This thread covers binder designs against a ROK family protein from Pseudomonas syringae group genomosp. 2.

Target sequence: MPLDLDTPLHAHQPLSLNERKLLDILRRRGAITRATVSTEMDLAQKSVHRLIEELISRGLLRSGERVKNGRGQPSPRIELVNEAVYVIGVSINTDSAVVCIADLGCNVLEQVTLRTPPLSRNSTLDSLDQTIESMLQRNGIEAQRVIGMGFAIAGFFFS

Starting binder, the first parent sequence: MSEKVEVEFPDGRKVEIDAEKLFLELMKLAAAWAEEHGESQEVVFKFLNPKKVTLEPVKEEEE

The two are predicted to dock like this:
Amino acid sequence: MPLDLDTPLHAHQPLSLNERKLLDILRRRGAITRATVSTEMDLAQKSVHRLIEELISRGLLRSGERVKNGRGQPSPRIELVNEAVYVIGVSINTDSAVVCIADLGCNVLEQVTLRTPPLSRNSTLDSLDQTIESMLQRNGIEAQRVIGMGFAIAGFFFS
Amino acid sequence: MSEKVEVEFPDGRKVEIDAEKLFLELMKLAAAWAEEHGESQEVVFKFLNPKKVTLEPVKEEEE
Repeated sequence: MPLDLDTPLHAHQPLSLNERKLLDILRRRGAITRATVSTEMDLAQKSVHRLIEELISRGLLRSGERVKNGRGQPSPRIELVNEAVYVIGVSINTDSAVVCIADLGCNVLEQVTLRTPPLSRNSTLDSLDQTIESMLQRNGIEAQRVIGMGFAIAGFFFS
Repeated sequence: MSEKVEVEFPDGRKVEIDAEKLFLELMKLAAAWAEEHGESQEVVFKFLNPKKVTLEPVKEEEE
């Protein structure tokens, strides 16, 4: 079920250690079975089931039902809902700034580089803000699906 | 009618910012934090629900 725009996203709540580990495994491996998760994380199958169901209820995972002509069929694979949430990265250096947007699977959707010649701090930040808004619009991303922002800045850039 | 977002710093300070310009206000806070701490800085903002954000510095000496 798609997330309601007027309701706080469940993805904004903190993730447990095991939830973060599972997301990382899925980023590296793509869709895998619950049995593979149990082996990779060294968790009992009951714990894996509850972990996965919780993440599915929050809209971060889905169960991909793939029937392969029915010959001795394995468990459904679990995979990330990449478009559930996004993060923004900003890096400001002496003469340029870079903005990128990535999804839950760490796929970079777009990266934009701005020149930052000797401009005031406020002018640079205003340009970055406009760039972020344009990137969200171009990618069809609503701002509430952004769950984090990374910011790297050279210490003397604004002096 | 704009909403307020609370930003919590690593030292426990809390600041309210206007949600209408969320990303701009967060970048202003990060720039100010970097000025206070000198040198190059990396910070991460984690959005914990529509109205709360935490600022977390990234270790400067990690390789």

Structures and outcomes alike are computed, resting on how a model rates each interface; nothing here is measured.

### Trial 1: M27Q, A30L

The binder with M27Q and A30L should bind the target far less avidly than the parent sequence, which stays in place. Both positions are on the binder's first helix. In the parent, Met27 sits against the target's Leu128, Asp129, Ile132, Met149 and Phe151, and Ala30 touches Phe151. With both substitutions, the model finds no placement it trusts. Gln is more polar than Met, which probably suits this greasy patch poorly, but the trial can't separate it from the bulkier Leu30.

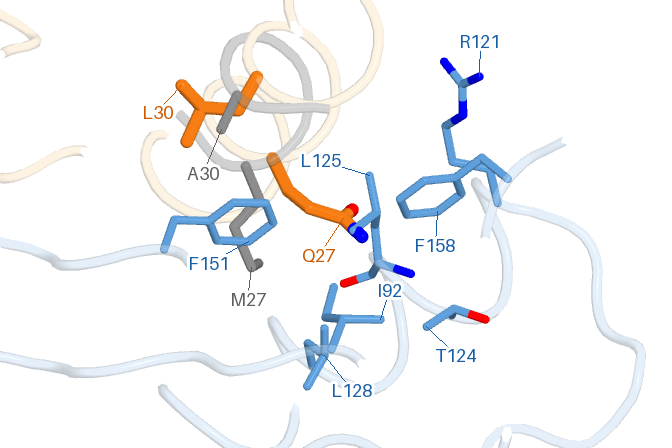
M27Q and A30L laid onto the earlier design's pose, near target residues Arg121, Leu125, Leu128 and Phe151; the old side chains are gray, the new ones orange and the target's blue. The close-ups each come from a single predicted structure, whose polar contacts are dashed; only those that persist from model to model count as bonds in the text.

### Trial 2: Q41N, F45H

What Q41N and F45H produce together, where the target is concerned, is much weaker predicted binding, so the parent sequence is kept. Gln41, in a loop, pairs backbone to backbone with the target's Ile153. Phe45, on the binder's third strand, does the same with Met149 and also covers it with its ring. The variant has no reliable modelled pose. His is more polar than Phe, a likely handicap against Met149, though Q41N may share the blame.

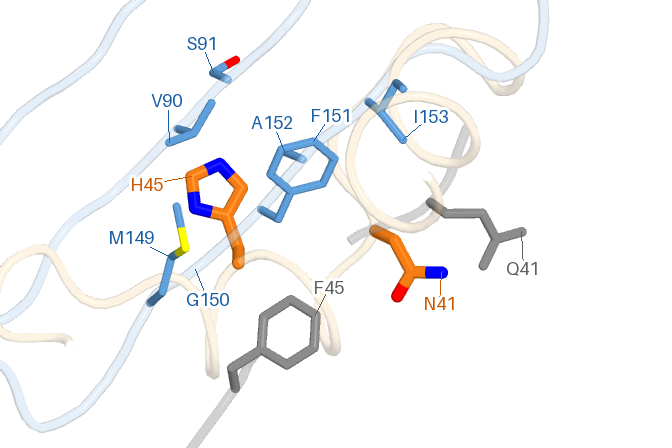
Q41N and F45H laid onto the earlier design's pose, with target residues Met149, Phe151 and Ile153.

### Trial 3: N49P

According to the structural model, N49P increases binding to the target, and it joins the parent sequence. Asn49 is a loop residue that only grazes the target's His12. Pro49 rests against Leu5, Pro8 and His12. Nearby, the binder's Val5 gains contact with the target's Leu5, and Leu22 with Leu3 and Leu5. A plausible reading is that a nonpolar side chain suits this mostly nonpolar corner better than a polar one.

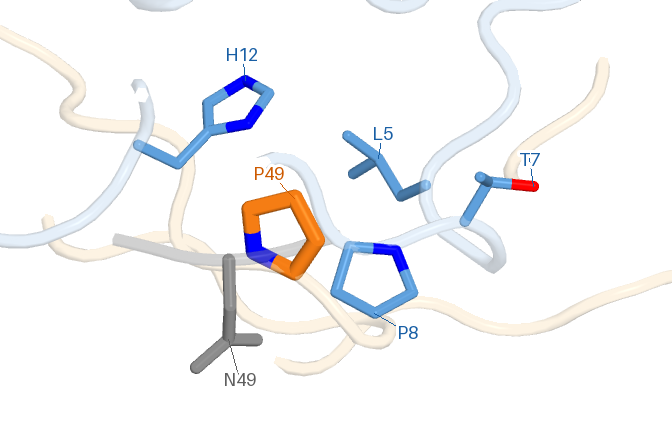
N49P beside target residues Leu5, Thr7, Pro8 and His12.

### Trial 4: A30G, A32D

A30G with A32D. Predicted outcome: gain of affinity. Both substitutions enter the parent sequence. On the helix, Gly30 gives up most of Ala30's contact with the target's Phe151, while Val43 on the binder's strand now packs there. Ala32 has no steady contact; Asp32 forms a salt bridge with the target's Arg121. Phe23 loses Leu3 and Ala31 loses Phe158. The new pairing of opposite charges is the likeliest help, but the two substitutions are never tested apart.

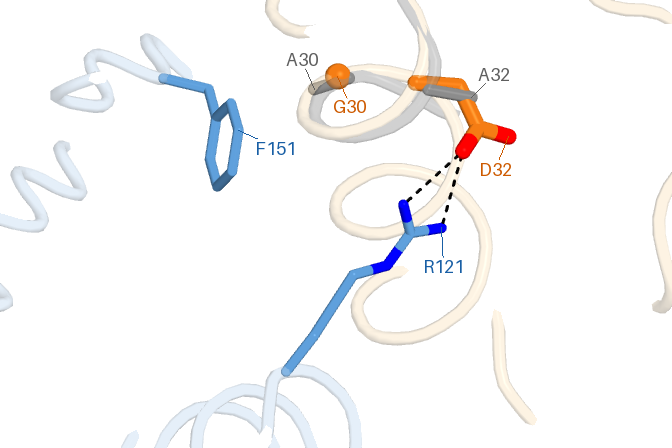
A30G and A32D, with target residues Arg121 and Phe151.

### Trial 5: K21M, L26M

K21M and L26M are worth a look, because together they impair predicted binding badly; the parent sequence is unchanged. Position 21 is in the loop before the helix and only brushes the target's Asp129, with Lys or with Met. Position 26, on the helix, packs against Met149 either way. The listed contacts therefore don't explain the drop. Losing a positive charge near Asp129 may matter, but that is a guess.

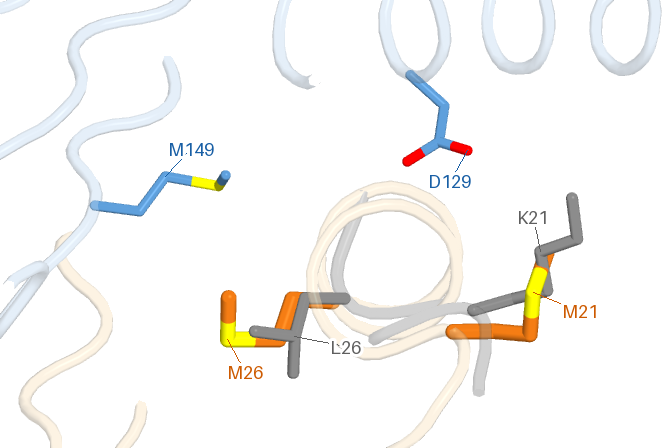
K21M and L26M, with target residues Asp129 and Met149.

### Trial 6: K21L, F23Y, L26M

Carrying K21L, F23Y and L26M, the binder forms a modelled interaction with the target that is far weaker than that of the parent sequence, which stands. L26M returns from the previous trial, and Lys21 again loses its charge. The new element is Phe23, a helix residue whose ring lies among the target's Ile88, Ile132, Leu136 and Val146. No dependable pose emerges. Tyr adds a polar hydroxyl that such a nonpolar pocket may not welcome, yet nothing here isolates its effect.

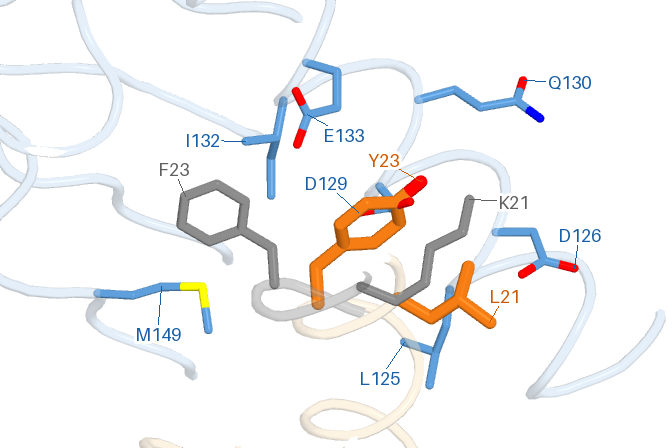
K21L and F23Y laid onto the earlier design's pose, with target residues Asp129, Ile132, Glu133 and Met149.

### Trial 7: E20G, P50G, K51N

The binder with E20G, P50G and K51N should bind the target more avidly than the parent sequence, and it takes over that role. All three positions are in loops. Gly20 loses Glu20's contact with the target's Pro2. Gly50 gains a hydrogen bond from its backbone to Asp6. Asn51 gives up a backbone pairing with Leu5 and a salt bridge with Asp6, keeping only light touches. More contacts vanish than appear, so they don't account for the predicted gain.

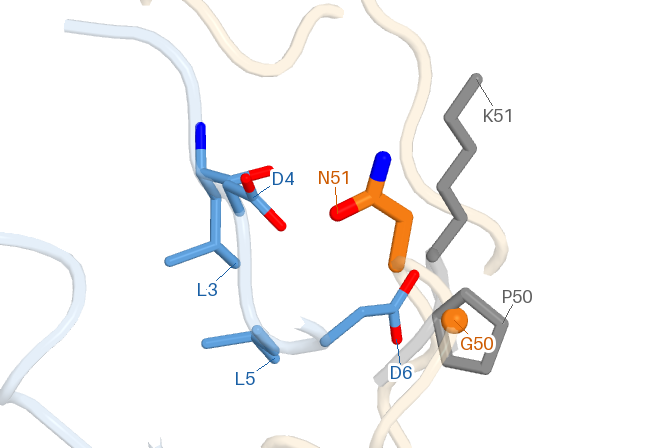
P50G and K51N, near target residues Leu3, Asp4, Leu5 and Asp6.

### Trial 8: L48R

What L48R produces, where the target is concerned, is essentially unaltered predicted binding, and the parent sequence stays. Leu48, on the third strand, lightly touches the target's Leu5, His12 and Pro14. Arg48 settles against Pro14 alone. This looks like an edge position where neither side chain is doing much, which would explain why so large a change in polarity costs so little.

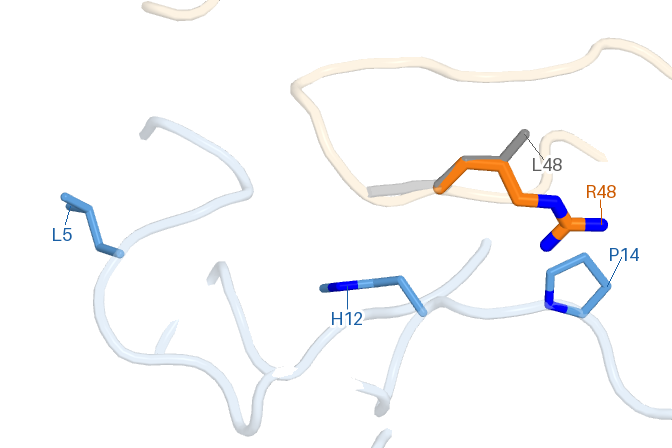
L48R, with target residues Leu5, His12 and Pro14.

### Trial 9: V43A

According to the structural model, V43A decreases binding to the target, so the parent sequence holds. Val43 is on the third strand, where it pairs backbone to backbone with the target's Phe151 and packs its side chain on the same residue. Ala43 keeps the pairing but loses the packing. Lys28 picks up Leu125, apparently without making up for it. With only one substitution, the inference is fairly direct: Ala is too small to cover Phe151 as Val does.

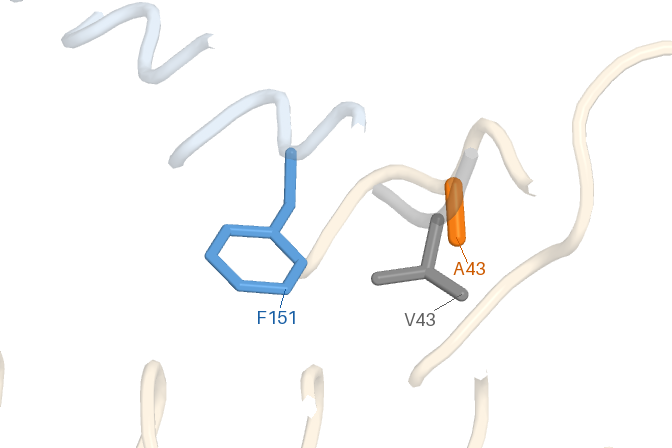
V43A beside the target's Phe151.

### Trial 10: L22F, L24Y, V43A

L22F, L24Y and V43A. Predicted outcome: loss of affinity, and no change to the parent sequence. On the helix, Phe22 still packs on the target's Leu3. Tyr24 keeps Leu125, Asp129 and its backbone hydrogen bond to Asp129, and adds Asp126. Ala43 again loses its packing on Phe151, and Glu42 loses Ala152, although Phe45 reaches Phe151. V43A is already unfavorable alone, so it probably contributes; the two larger aromatics don't visibly rescue it.

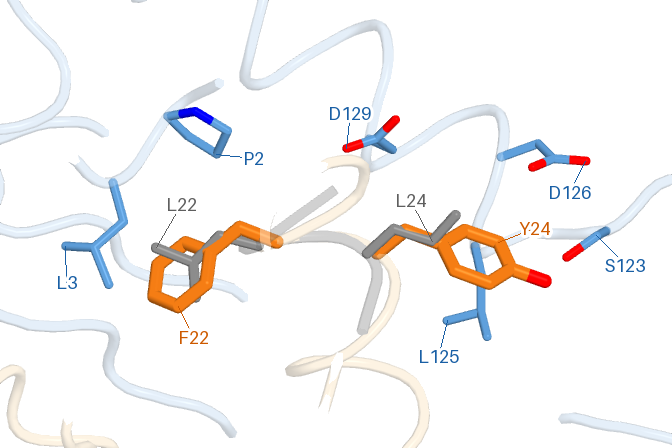
L22F and L24Y, with target residues Leu3, Leu125, Asp126 and Asp129.

### Trial 11: E3L, E42D, F45L

E3L, E42D and F45L are worth a look, because the trio severely impairs predicted binding; the parent sequence remains. Glu3, in a loop, contacts the target's Pro2. On the strand, Glu42 lies against Ala152, and Phe45 both pairs with and covers Met149. The model can't place this variant with confidence. Leu45 is still nonpolar but lacks the aromatic ring, which may leave Met149 less well covered. The other two substitutions could also be responsible.

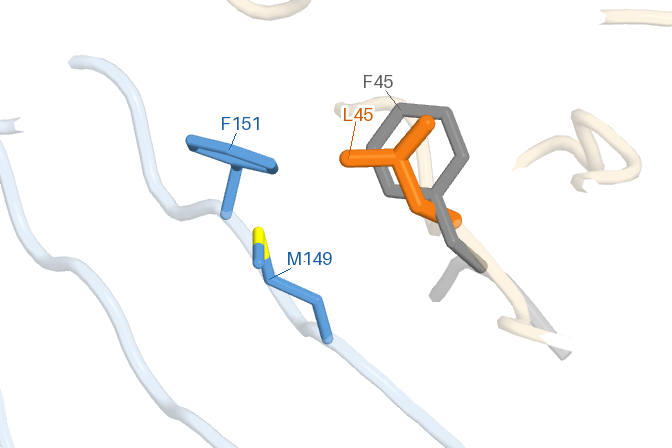
F45L, with target residues Met149 and Phe151.

### Trial 12: F23I, G30K, N51V

Carrying F23I, G30K and N51V, the binder forms a predicted interaction with the target that is far weaker than that of the parent sequence, which is retained. Phe23 fills the pocket formed by the target's Ile88, Ile132, Leu136 and Val146. Gly30 skims Phe151, and Asn51 skims Leu3, Leu5 and Asp6. The computed pose is lost. Ile is smaller than Phe and probably fills the pocket less well, but Lys30 and Val51 are confounders.

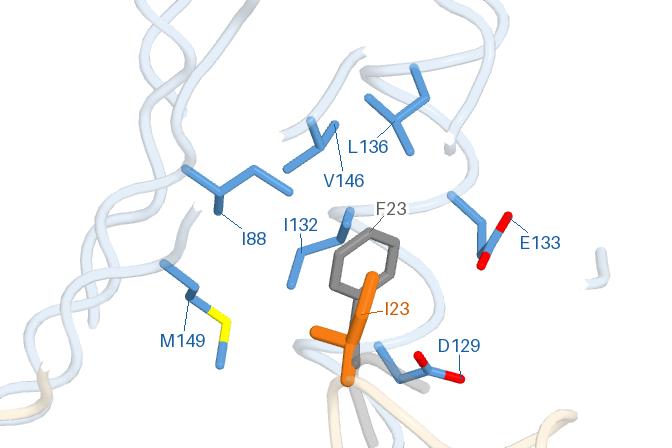
F23I laid onto the earlier design's pose, with target residues Ile88, Ile132, Leu136 and Val146.

### Trial 13: A34L, L48R, E63Q

The binder with A34L, L48R and E63Q should bind the target more avidly than the parent sequence, and all three substitutions carry forward. On the helix, Ala34 barely reaches the target's Ile153; Leu34 packs on both Ile153 and Phe151. Met27 adds Leu125, Ala31 adds Phe151 and Phe47 adds Leu3. L48R is neutral when tried alone, and residue 63 has no steady contact either way. That points to the larger nonpolar side chain at 34, though A34L is not tested alone.

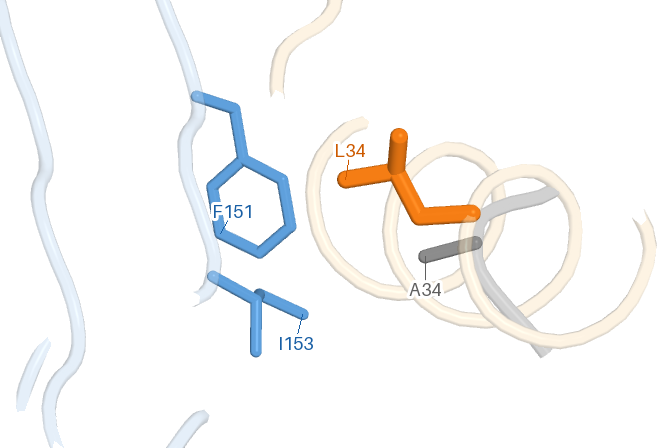
A34L, with target residues Phe151 and Ile153.

### Trial 14: E3L, L34Y, F47V

What E3L, L34Y and F47V produce, where the target is concerned, is much weaker predicted binding, and the parent sequence stays. Phe47, on the strand, packs on the target's Leu3, Val146, Ile147 and Gly148 and pairs with Ile147 through its backbone. Leu34 covers Phe151 and Ile153, and Glu3 touches Pro2. No trustworthy pose survives. Val is much smaller than Phe, so lost coverage at 47 is a fair suspicion, not an isolated cause.

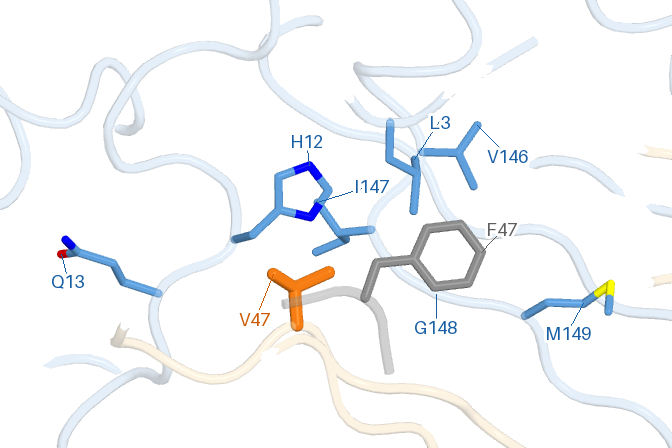
F47V laid onto the earlier design's pose, with target residues Leu3, Val146, Ile147 and Gly148.

### Trial 15: G30A, D32P, E42H

According to the structural model, G30A, D32P and E42H together decrease binding to the target, and the parent sequence is kept. Ala30 regains contact with the target's Phe151, and His42 still packs on Ala152. Pro32, however, loses the salt bridge with Arg121. Elsewhere, Ala31 and Val43 lose Phe151, Gln41 loses its backbone pairing with Ile153, and Pro49 gains Gln13. Removing the negative charge opposite Arg121 is the plainest likely cost.

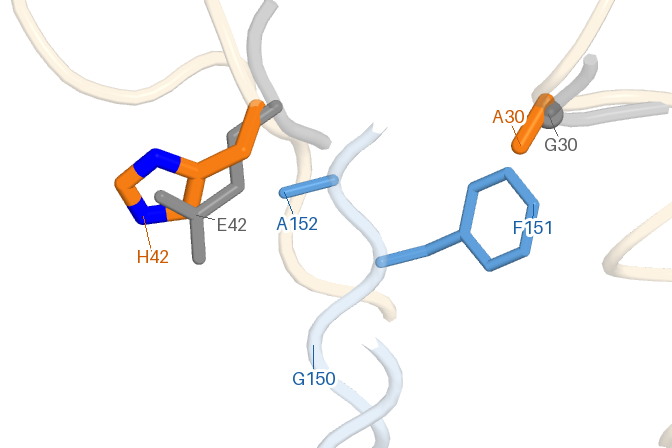
G30A and E42H, with target residues Gly150, Phe151 and Ala152.

### Trial 16: E3K, L24E, N51W

E3K, L24E and N51W. Predicted outcome: large loss of affinity, leaving the parent sequence as it was. Lys3 gains a salt bridge with the target's Asp6 and contact with Leu5, and Trp51 adds Leu5 to Leu3. But Glu24 loses Leu24's contacts with Leu125 and Asp129 and ends up near Asp126. The whole pose shifts, and Phe23 swaps Ile88 and Ile132 for Leu128, Met149 and Phe151. Like charges at 24 and 126 probably repel.

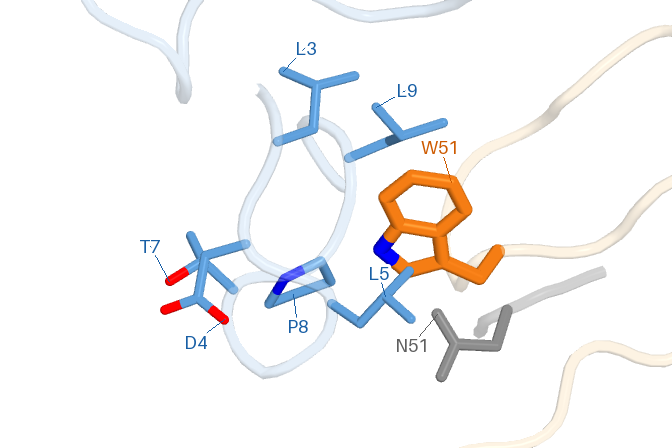
N51W, with the old binder laid onto the new pose, near target residues Leu3, Leu5, Thr7 and Pro8.

### The overall best, and what this target wants

The best design is the one from trial 13, predicted to bind far better than the start.

Final binder: MSEKVEVEFPDGRKVEIDAGKLFLELMKLGADWLEEHGESQEVVFKFRPGNKVTLEPVKEEEQ

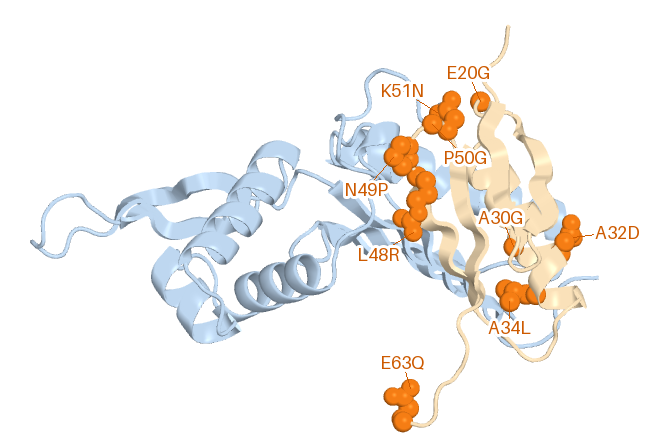
The whole final complex, with the target pale blue, the binder pale orange and the side chains that differ from the start shown as orange spheres.

The predictions favor a nonpolar core. Phe23, Met27, Phe45 and Phe47 cover the target's helix and strand residues from Ile88 to Phe151, and every combination that alters one of them fares far worse, though none is changed alone. Val43 has the clearest evidence: trimming it to Ala costs predicted affinity by itself. Leu at 34 looks useful over Phe151 and Ile153, and Pro49 suits the corner near Leu5 and His12.

Around that core, charge should be complementary. Asp32 and Glu35 face Arg121, and Lys21 faces Asp129. Avoid adding negative charge at 24, close to Asp126, and be wary of replacing Lys21, though its losses always come along with L26M. Position 48 tolerates Leu or Arg. Gly30 appears only in favorable company, while Leu, Lys and a return to Ala all appear in losing combinations, so its own role remains open.